The target was the small subunit of a bacterial assimilatory nitrite reductase [NAD(P)H].

Target sequence: MAEWKSICELDEIPRMGSRVVRSTSGNIAIFRTSGGEVFALRDQCPHKGGPLSQGLVHGNQVTCPLHGWKLRLDTGEAVAPDEGCTRRYPVRIDSGTVFLQL

Starting nanobody, numbered sequentially along the chain: QVQLVESGGGMVQPGGSLRLSCAASGFTFSDYTMAWVRRAPGKGPEWVSTINPSGRTTYYADSVKGRFTISRDNAKNTLYLQMNSLKPEDTALYYCARKDETEGIGTATYKFYWGQGTQVTVSS

Predicted starting complex, target first:
């Protein structure tokens, strides 16, 4: 059973950007959109493993910096015509604190 | 104050070439990964190319590989995009972007700082 873990303050995640959480099971990228929504994905593009956290955040998507694959932030799925997905982590925000279900 | 000023856009026929420049000021240019991003009319931004601080490592979107070359001159604080074999679908506003990175213990944050863009129009 996965527990909710306190990760960081919301204000520590730049809008139109990301914050990386390093763990023994791999990096997790926490994205924040221009509208302030927060999403968390495994920091690994399904194509060739590029660090999604370093990619272009726009709308509800991130573009991998290695080959330009776009992934949906809300699902972790690649945008057509590309195929694949990366793990999405549930996110909750409570009183300005960001929690992940790992 | 950080500035990125793009230039070199214009109108060109299909098959033509253009060279875009981005003059950077207000920061240590040679410390930053830089990128080109484009936005076609009515569309969201599309990543084009990225270059690391030394200029030795480059990446390209599949749609431009073999036609576009990103480069930089750290002595002149200038980023370049050589665009060859231009197609109508390359028509867009082209932005210079600086990748901003903040590193902490067990973490990092990333975002991009944008210029104002230069227009490229490819039409017969």
């Amino acid at each position: 059973m996965a527990e909710w873990k306190s990760i960081c303050e919301l204000d520590e995640i730049p809008r139109m950007g990301s914050r990386v959480v390093r763990s023994t099971s791999g990096n997790i990228a926490i994205f924040r959109t221009s509208g302030g929504e927060v999403f968390a994905l495994r920091d690994q593009c399904p194509h060739k493993g590029g660090p999604l956290s370093q990619g272009l955040v726009h709308g509800n998507q991130v573009t991998c910096p290695l080959h330009g694959w776009k992934l949906r932030l809300d699902t972790g799925e690649a945008v057509a015509p590309d195929e694949g997905c990366t793990r999405r982590y549930p996110v909750r925000i409570d009183s300005g604190t960001v929690f992940l279900q790992l | 104050q950080v500035q990125l000023v793009e230039s070199g856009g214009g109108m060109v026929q299909p098959g033509g070439s253009l060279r875009l420049s981005c003059a950077a000021s207000g920061f240590t240019f040679s410390d930053y990964t830089m990128a080109w991003v484009r936005r076609a009319p009515g569309k969201g931004p599309e990543w084009v190319s990225t270059i690391n601080p030394s200029g030795r490592t480059t990446y390209y979107a599949d749609s431009v590989k073999g036609r576009f070359t990103i480069s930089r001159d750290n002595a002149k604080n200038t980023l370049y995009l050589q665009m060859n074999s231009l197609k109508p679908e390359d028509t867009a506003l082209y932005y210079c972007a600086r990748k901003d990175e903040t590193e902490g213990i067990g973490t990092a944050t990333y975002k991009f700082y944008w210029g104002q863009g230069t227009q490229v129009t490819v039409s017969s």

All structures and binding effects described here were computed, not measured.

## Trial 1: positions 106, 107 and 110

The nanobody's CDR3 received p.Gly106Ala, p.Thr107Ile and p.Tyr110Phe. Gly106 had paired backbones with target Arg22, and Thr107 had hydrogen-bonded to target Arg19 and Val20. Tyr110 had paired backbones with target Ser18 and lain against target Val20, Ser53 and Gln54, hydrogen-bonding to the last.

The variant ranked worse than the starting design, which remained the baseline. No reliable binding pose emerged. Removing two hydroxyls may have cost hydrogen bonds.

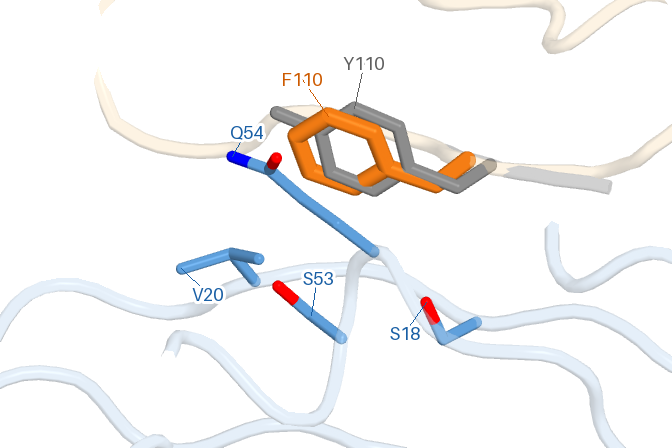
The site of p.Tyr110Phe, with the old side chain gray, the new one orange, and target Ser18, Val20, Ser53 and Gln54 blue. Dashes in these pictures mark polar contacts in a single prediction; the description keeps to bonds found in a majority of the models.

## Trial 2: positions 59 and 112

The mutations p.Tyr59Leu in CDR2 and p.Phe112Asn in CDR3 replaced rings that had rested on target Leu66 and Leu56, respectively. Predicted binding was reduced. The complex could not be modelled with confidence, but smaller side chains plausibly covered these leucines less well.

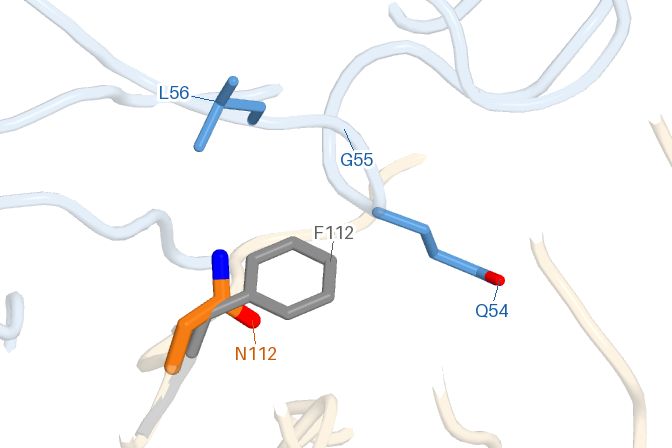
The p.Phe112Asn variant laid onto the baseline pose, beside target Gln54, Gly55 and Leu56.

## Trial 3: positions 106 and 109

This trial combined p.Gly106Leu, at the backbone contact with target Arg22, and p.Thr109Gln, where threonine had sat against target Pro14 and Arg19. The pair was predicted to be harmful. Its contacts were uncertain, though either longer side chain may have hindered CDR3 from lying along the target strand.

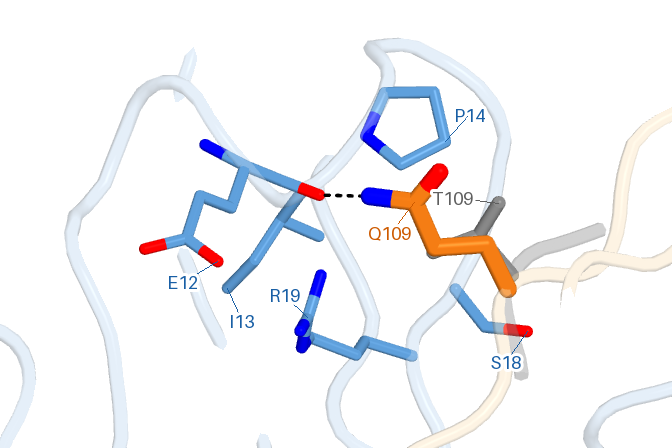
The site of p.Thr109Gln, with target Glu12, Ile13, Pro14, Ser18 and Arg19.

## Trial 4: positions 52, 111 and 112

The mutations were p.Asn52Lys, p.Lys111Arg and p.Phe112Trp. Asn52 in CDR2 had made no consistent contact, Lys111 had grazed target Pro14, Met16 and Gly17, and Phe112 had leaned on target Leu56.

The variant ranked better and became the baseline. Trp112 kept the leucine contact and added a hydrogen bond to the backbone of target Gln54. Arg111 remained peripheral, now also brushing target Arg15, and Lys52 found no steady partner. In the framework, Val37 met target Leu56 and the Pro45 backbone bonded to target Lys70. Tryptophan, which offers both a ring and a hydrogen-bond donor, was a plausible contributor, although it was not tested alone.

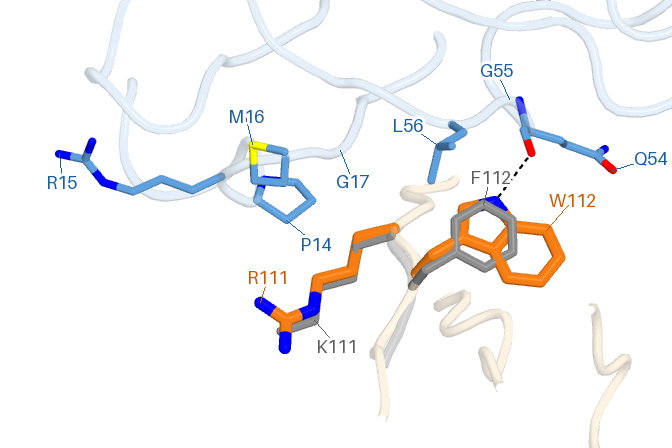
The sites of p.Phe112Trp and p.Lys111Arg, with target Pro14 to Gly17 and Gln54 to Leu56.

## Trial 5: positions 108 and 110

Here p.Ala108Phe accompanied p.Tyr110Gln. Ala108 had paired backbones with target Val20, while Tyr110 had covered target Val20, Ser53 and Gln54. The result was far inferior by the score and had no dependable pose. Glutamine lacks tyrosine's flat packing surface, a likely cost that could not be separated from the change at 108.

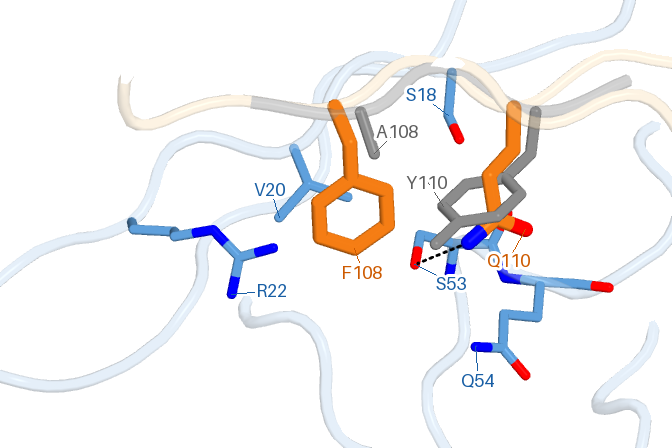
The sites of p.Tyr110Gln and p.Ala108Phe, with target Ser18, Val20, Arg22, Ser53 and Gln54.

## Trial 6: positions 107 and 112

Two glutamines entered CDR3 through p.Thr107Gln and p.Trp112Gln. Thr107 had bonded to target Arg19 and Val20, and Trp112 had engaged target Gln54 and Leu56. Predicted binding was greatly reduced, and the nanobody's placement was unresolved. Glutamine can form hydrogen bonds, but probably matched neither threonine's short reach nor tryptophan's broad surface.

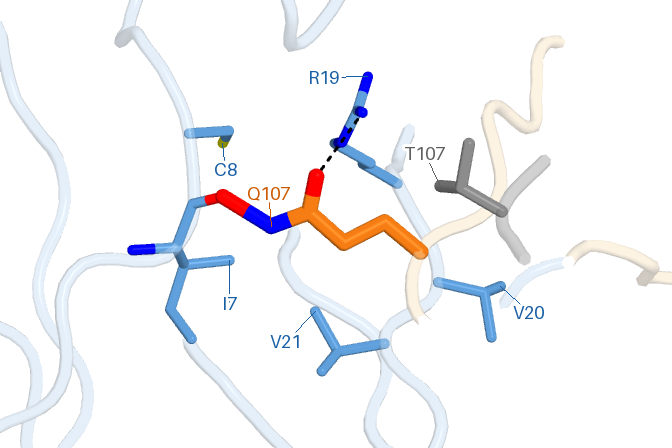
The site of p.Thr107Gln, with target Ile7, Cys8, Arg19, Val20 and Val21.

## Trial 7: positions 106, 107 and 110

The variant carried p.Gly106Arg, p.Thr107Ser and p.Tyr110Asn. In this baseline Gly106 had only skimmed target Val20 and Arg22, while Thr107 and Tyr110 had held the target strand from Ser18 to Val20. It ranked far worse, with no trustworthy contacts to inspect. Serine kept a hydroxyl, so the lost ring or the added bulk at 106 may have mattered more.

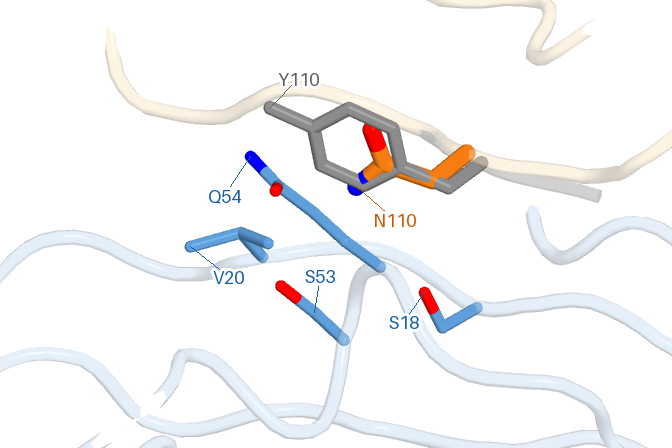
The site of p.Tyr110Asn, with target Ser18, Val20, Ser53 and Gln54.

## Trial 8: positions 52 and 56

In CDR2, p.Lys52Gly and p.Arg56Ile removed two positive side chains that had no stable target partner. Predicted binding was essentially unchanged, and the baseline was kept. Neither replacement engaged the target, suggesting that these positions contributed little.

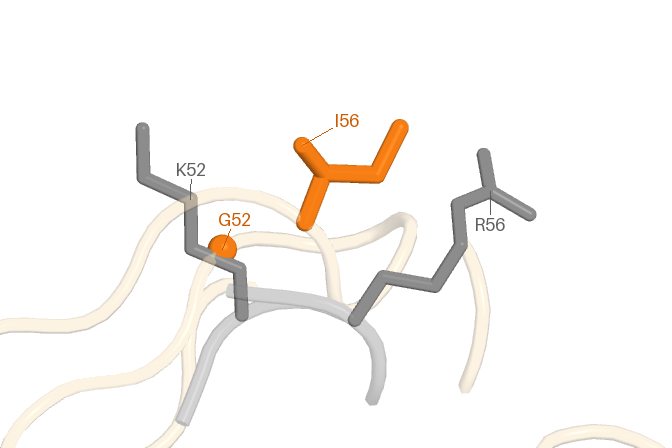
The sites of p.Lys52Gly and p.Arg56Ile, with no target residue near enough to draw.

## Trial 9: positions 109, 110 and 112

The mutations were p.Thr109Val, p.Tyr110Phe and p.Trp112Met. Thr109 had contacted target Pro14 and Arg19, and both aromatic residues had hydrogen-bonded to target Gln54. The set was predicted to be very harmful and gave no convincing pose. Each replacement removed a polar group, so hydrophobic contact alone may have been insufficient here.

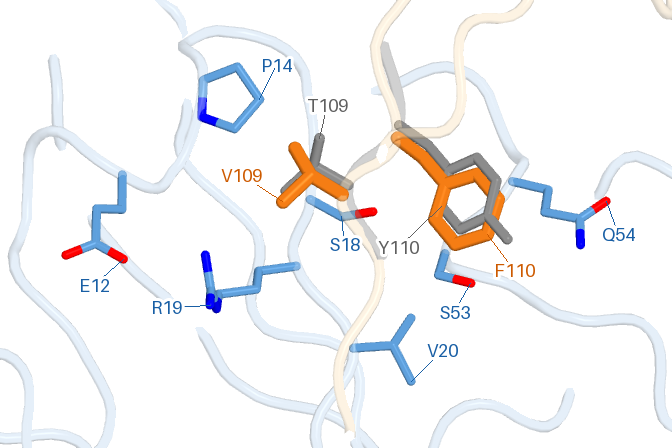
The sites of p.Tyr110Phe and p.Thr109Val, with target Glu12, Pro14, Ser18 to Val20, Ser53 and Gln54.

## Trial 10: positions 107, 111 and 112

This trial joined p.Thr107Tyr, p.Arg111Ile and p.Trp112Ser. Thr107 had held target Arg19 and Val20, Arg111 had brushed target Pro14 to Gly17, and Trp112 had met target Gln54 and Leu56. The variant ranked far worse. Its binding mode was unclear, leaving crowding at 107 and lost ring contacts at 112 as possible causes.

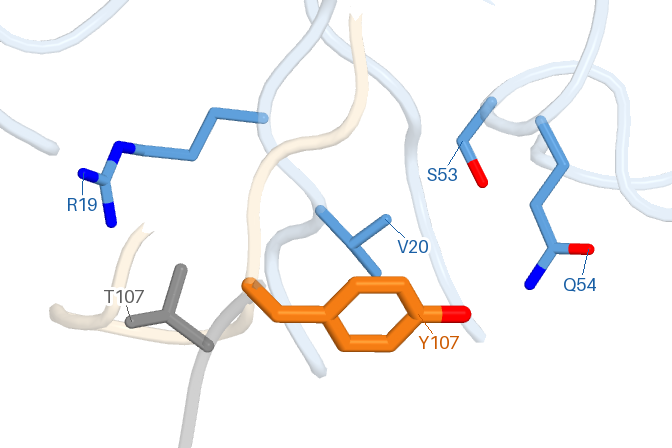
The site of p.Thr107Tyr, with target Arg19, Val20, Ser53 and Gln54.

## Trial 11: positions 99, 108 and 111

CDR3 received p.Lys99Leu, p.Ala108Tyr and p.Arg111Lys. Lys99 had hydrogen-bonded to target Gln54, Ala108 had paired backbones with target Val20, and Arg111 had lightly touched target Pro14 to Gly17.

Predicted binding was greatly improved, making this the baseline. Leu99 packed against target Gln54, Tyr108 kept the backbone pairing, and Lys111 settled on target Pro14. Binder Thr50 gained a hydrogen bond to the backbone of target Pro65, while the bonds from binder Pro45 and Thr107 to target Lys70 and Arg19, respectively, disappeared. Leucine may have avoided the cost of partly burying a charge, but no mutation was isolated. The tolerated ring at 108 also pointed to p.Tyr110Gln as the likelier problem in trial 5.

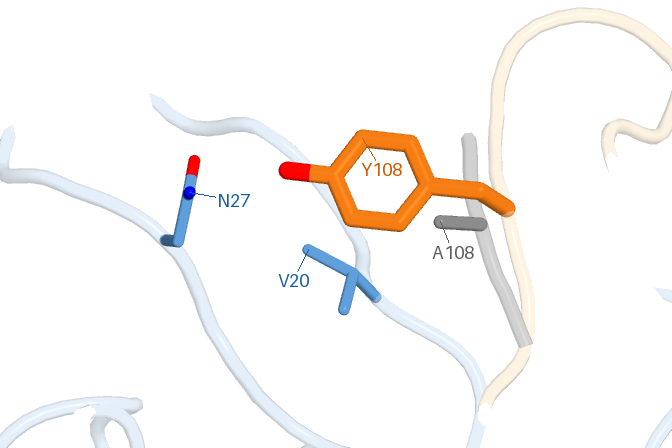
The site of p.Ala108Tyr, with target Val20 and Asn27.

## Trial 12: positions 108 and 111

The mutations p.Tyr108Val and p.Lys111Arg changed the backbone partner of target Val20 and the residue resting on target Pro14. The variant was superior by the score and became the baseline. Val108 preserved the backbone bond and also packed against target Val20, while Arg111 kept the proline contact. Valine favors extended strands, which together with the added packing may explain the gain, though arginine could have contributed.

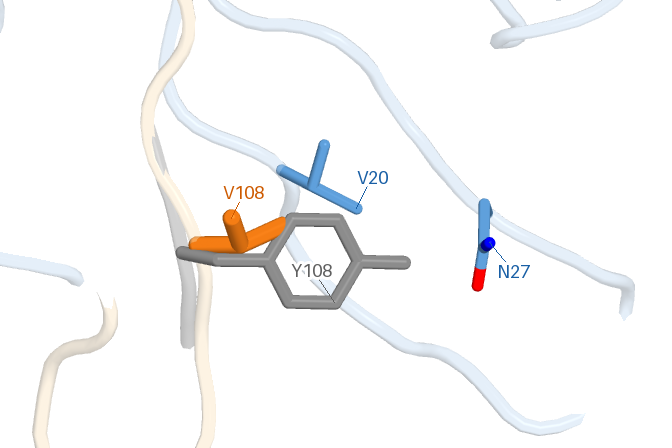
The site of p.Tyr108Val, with target Val20 and Asn27.

## Trial 13: positions 99 and 106

Here p.Leu99Tyr was paired with p.Gly106Gln. Leu99 had lain against target Gln54, and the Gly106 backbone had bonded to target Arg22. Predicted binding was sharply reduced, and no pose was well supported. Either site may have lacked room, or the loop may have needed glycine's flexibility.

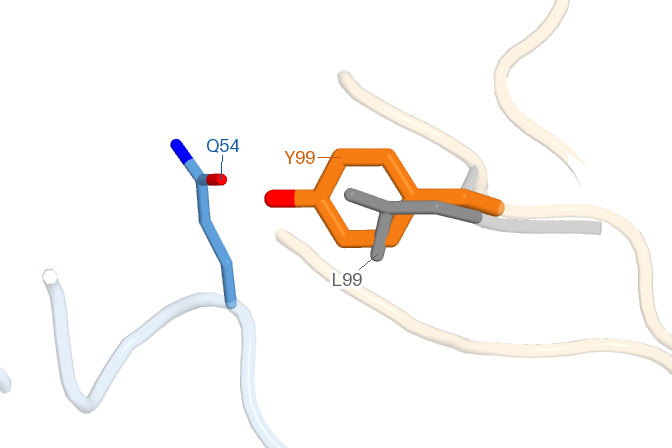
The site of p.Leu99Tyr, with target Gln54.

## Trial 14: positions 99, 110 and 111

The variant combined p.Leu99Ile, p.Tyr110Phe and p.Arg111Tyr. Leu99 and Tyr110 had both packed against target Gln54, the tyrosine also hydrogen-bonding to it, and Arg111 had rested on target Pro14.

It was far inferior by the score. Phe110 kept the backbone pairing and packing but lost the bond to target Gln54, and Ile99 only grazed target Gln54 and Pro65. Tyr111 still met target Pro14. Added packing by binder Val37 and Trp112 around target Leu56 did not compensate. A looser hold on target Gln54 from both 99 and 110 was the likeliest explanation.

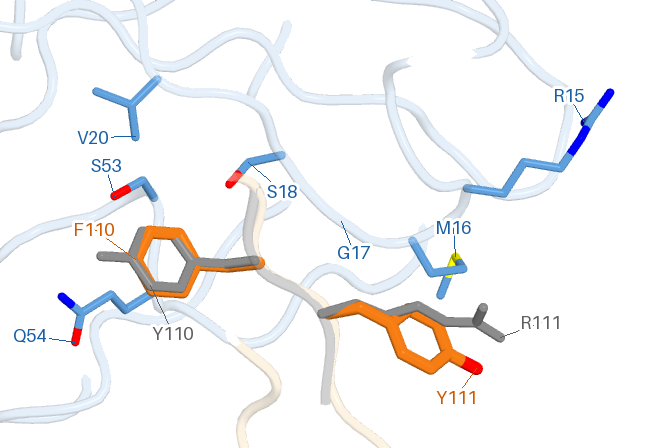
The sites of p.Tyr110Phe and p.Arg111Tyr, with target Arg15 to Ser18, Val20, Ser53 and Gln54.

## Trial 15: positions 52, 105 and 110

The mutations were p.Lys52Met, p.Ile105Asp and p.Tyr110Gln. Lys52 had just reached target Gln54, Ile105 had lacked a regular contact, and Tyr110 had bridged target Val20 and Gln54. Together they were predicted to be very harmful. The nanobody could not be placed reliably, and losing the tyrosine, much the most engaged of the three, was the probable cause.

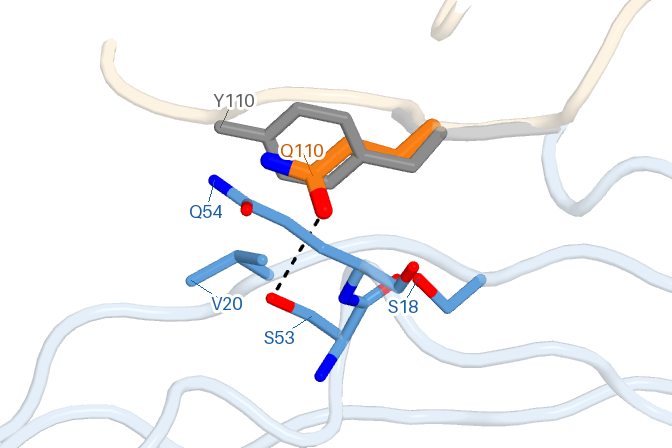
The site of p.Tyr110Gln, with target Ser18, Val20, Ser53 and Gln54.

## Trial 16: positions 99, 106 and 110

This trial introduced p.Leu99Trp, p.Gly106Asn and p.Tyr110Asp. Leu99 and Tyr110 had shared target Gln54, and Gly106 had bonded to target Arg22. The variant ranked far worse, with its contacts undetermined. A short, charged side chain probably could not replace the tyrosine ring, and the other mutations may have added crowding.

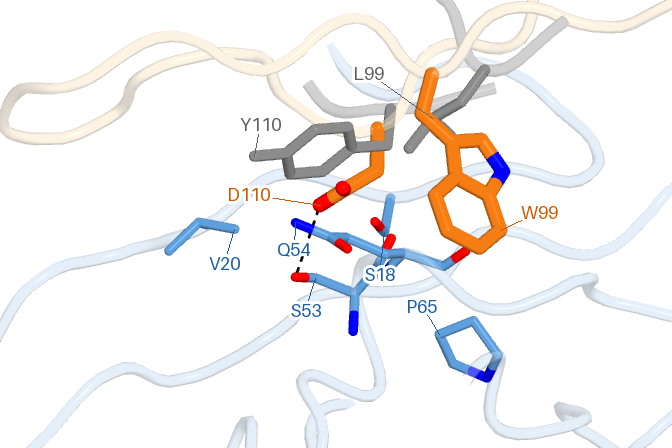
The sites of p.Tyr110Asp and p.Leu99Trp, with target Ser18, Val20, Ser53, Gln54 and Pro65.

## The resulting design

The best design came from trial 12 and differed from the start by p.Asn52Lys, p.Lys99Leu, p.Ala108Val, p.Lys111Arg and p.Phe112Trp. It ranked far better than the start, and its interface was predicted with moderate confidence.

Final sequence: QVQLVESGGGMVQPGGSLRLSCAASGFTFSDYTMAWVRRAPGKGPEWVSTIKPSGRTTYYADSVKGRFTISRDNAKNTLYLQMNSLKPEDTALYYCARLDETEGIGTVTYRWYWGQGTQVTVSS

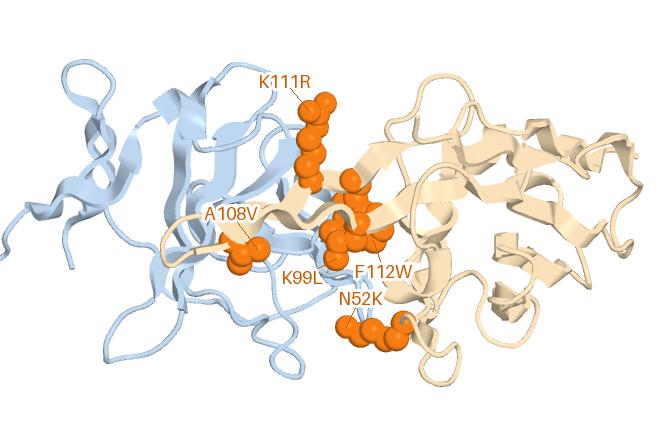
The final complex, with the target pale blue, the binder pale orange, and side chains that differ from the start as orange spheres.

The predictions favored a CDR3 that hydrogen-bonded along the target strand from Ser18 to Arg22, using glycine at 106, threonines at 107 and 109, and valine at 108. Around target Gln54 they favored leucine at 99, tyrosine's ring and hydroxyl at 110, and tryptophan at 112, which in the final model bonded to the backbone of target Gln54 and Gly55. Binder Pro45 and Trp114 covered target Leu56, while binder Trp47, Thr50 and Tyr59 met target Pro65 to Gly68. Arginine or lysine at 111 suited target Pro14, and binder positions 52 and 56 appeared tolerant.

The predictions argued against replacing binder Tyr110 or Thr107, enlarging Gly106, putting a ring at 99 or removing the ring at 112. Every variant with such a change ranked worse, although each carried other mutations too, so the individual costs remained inferences.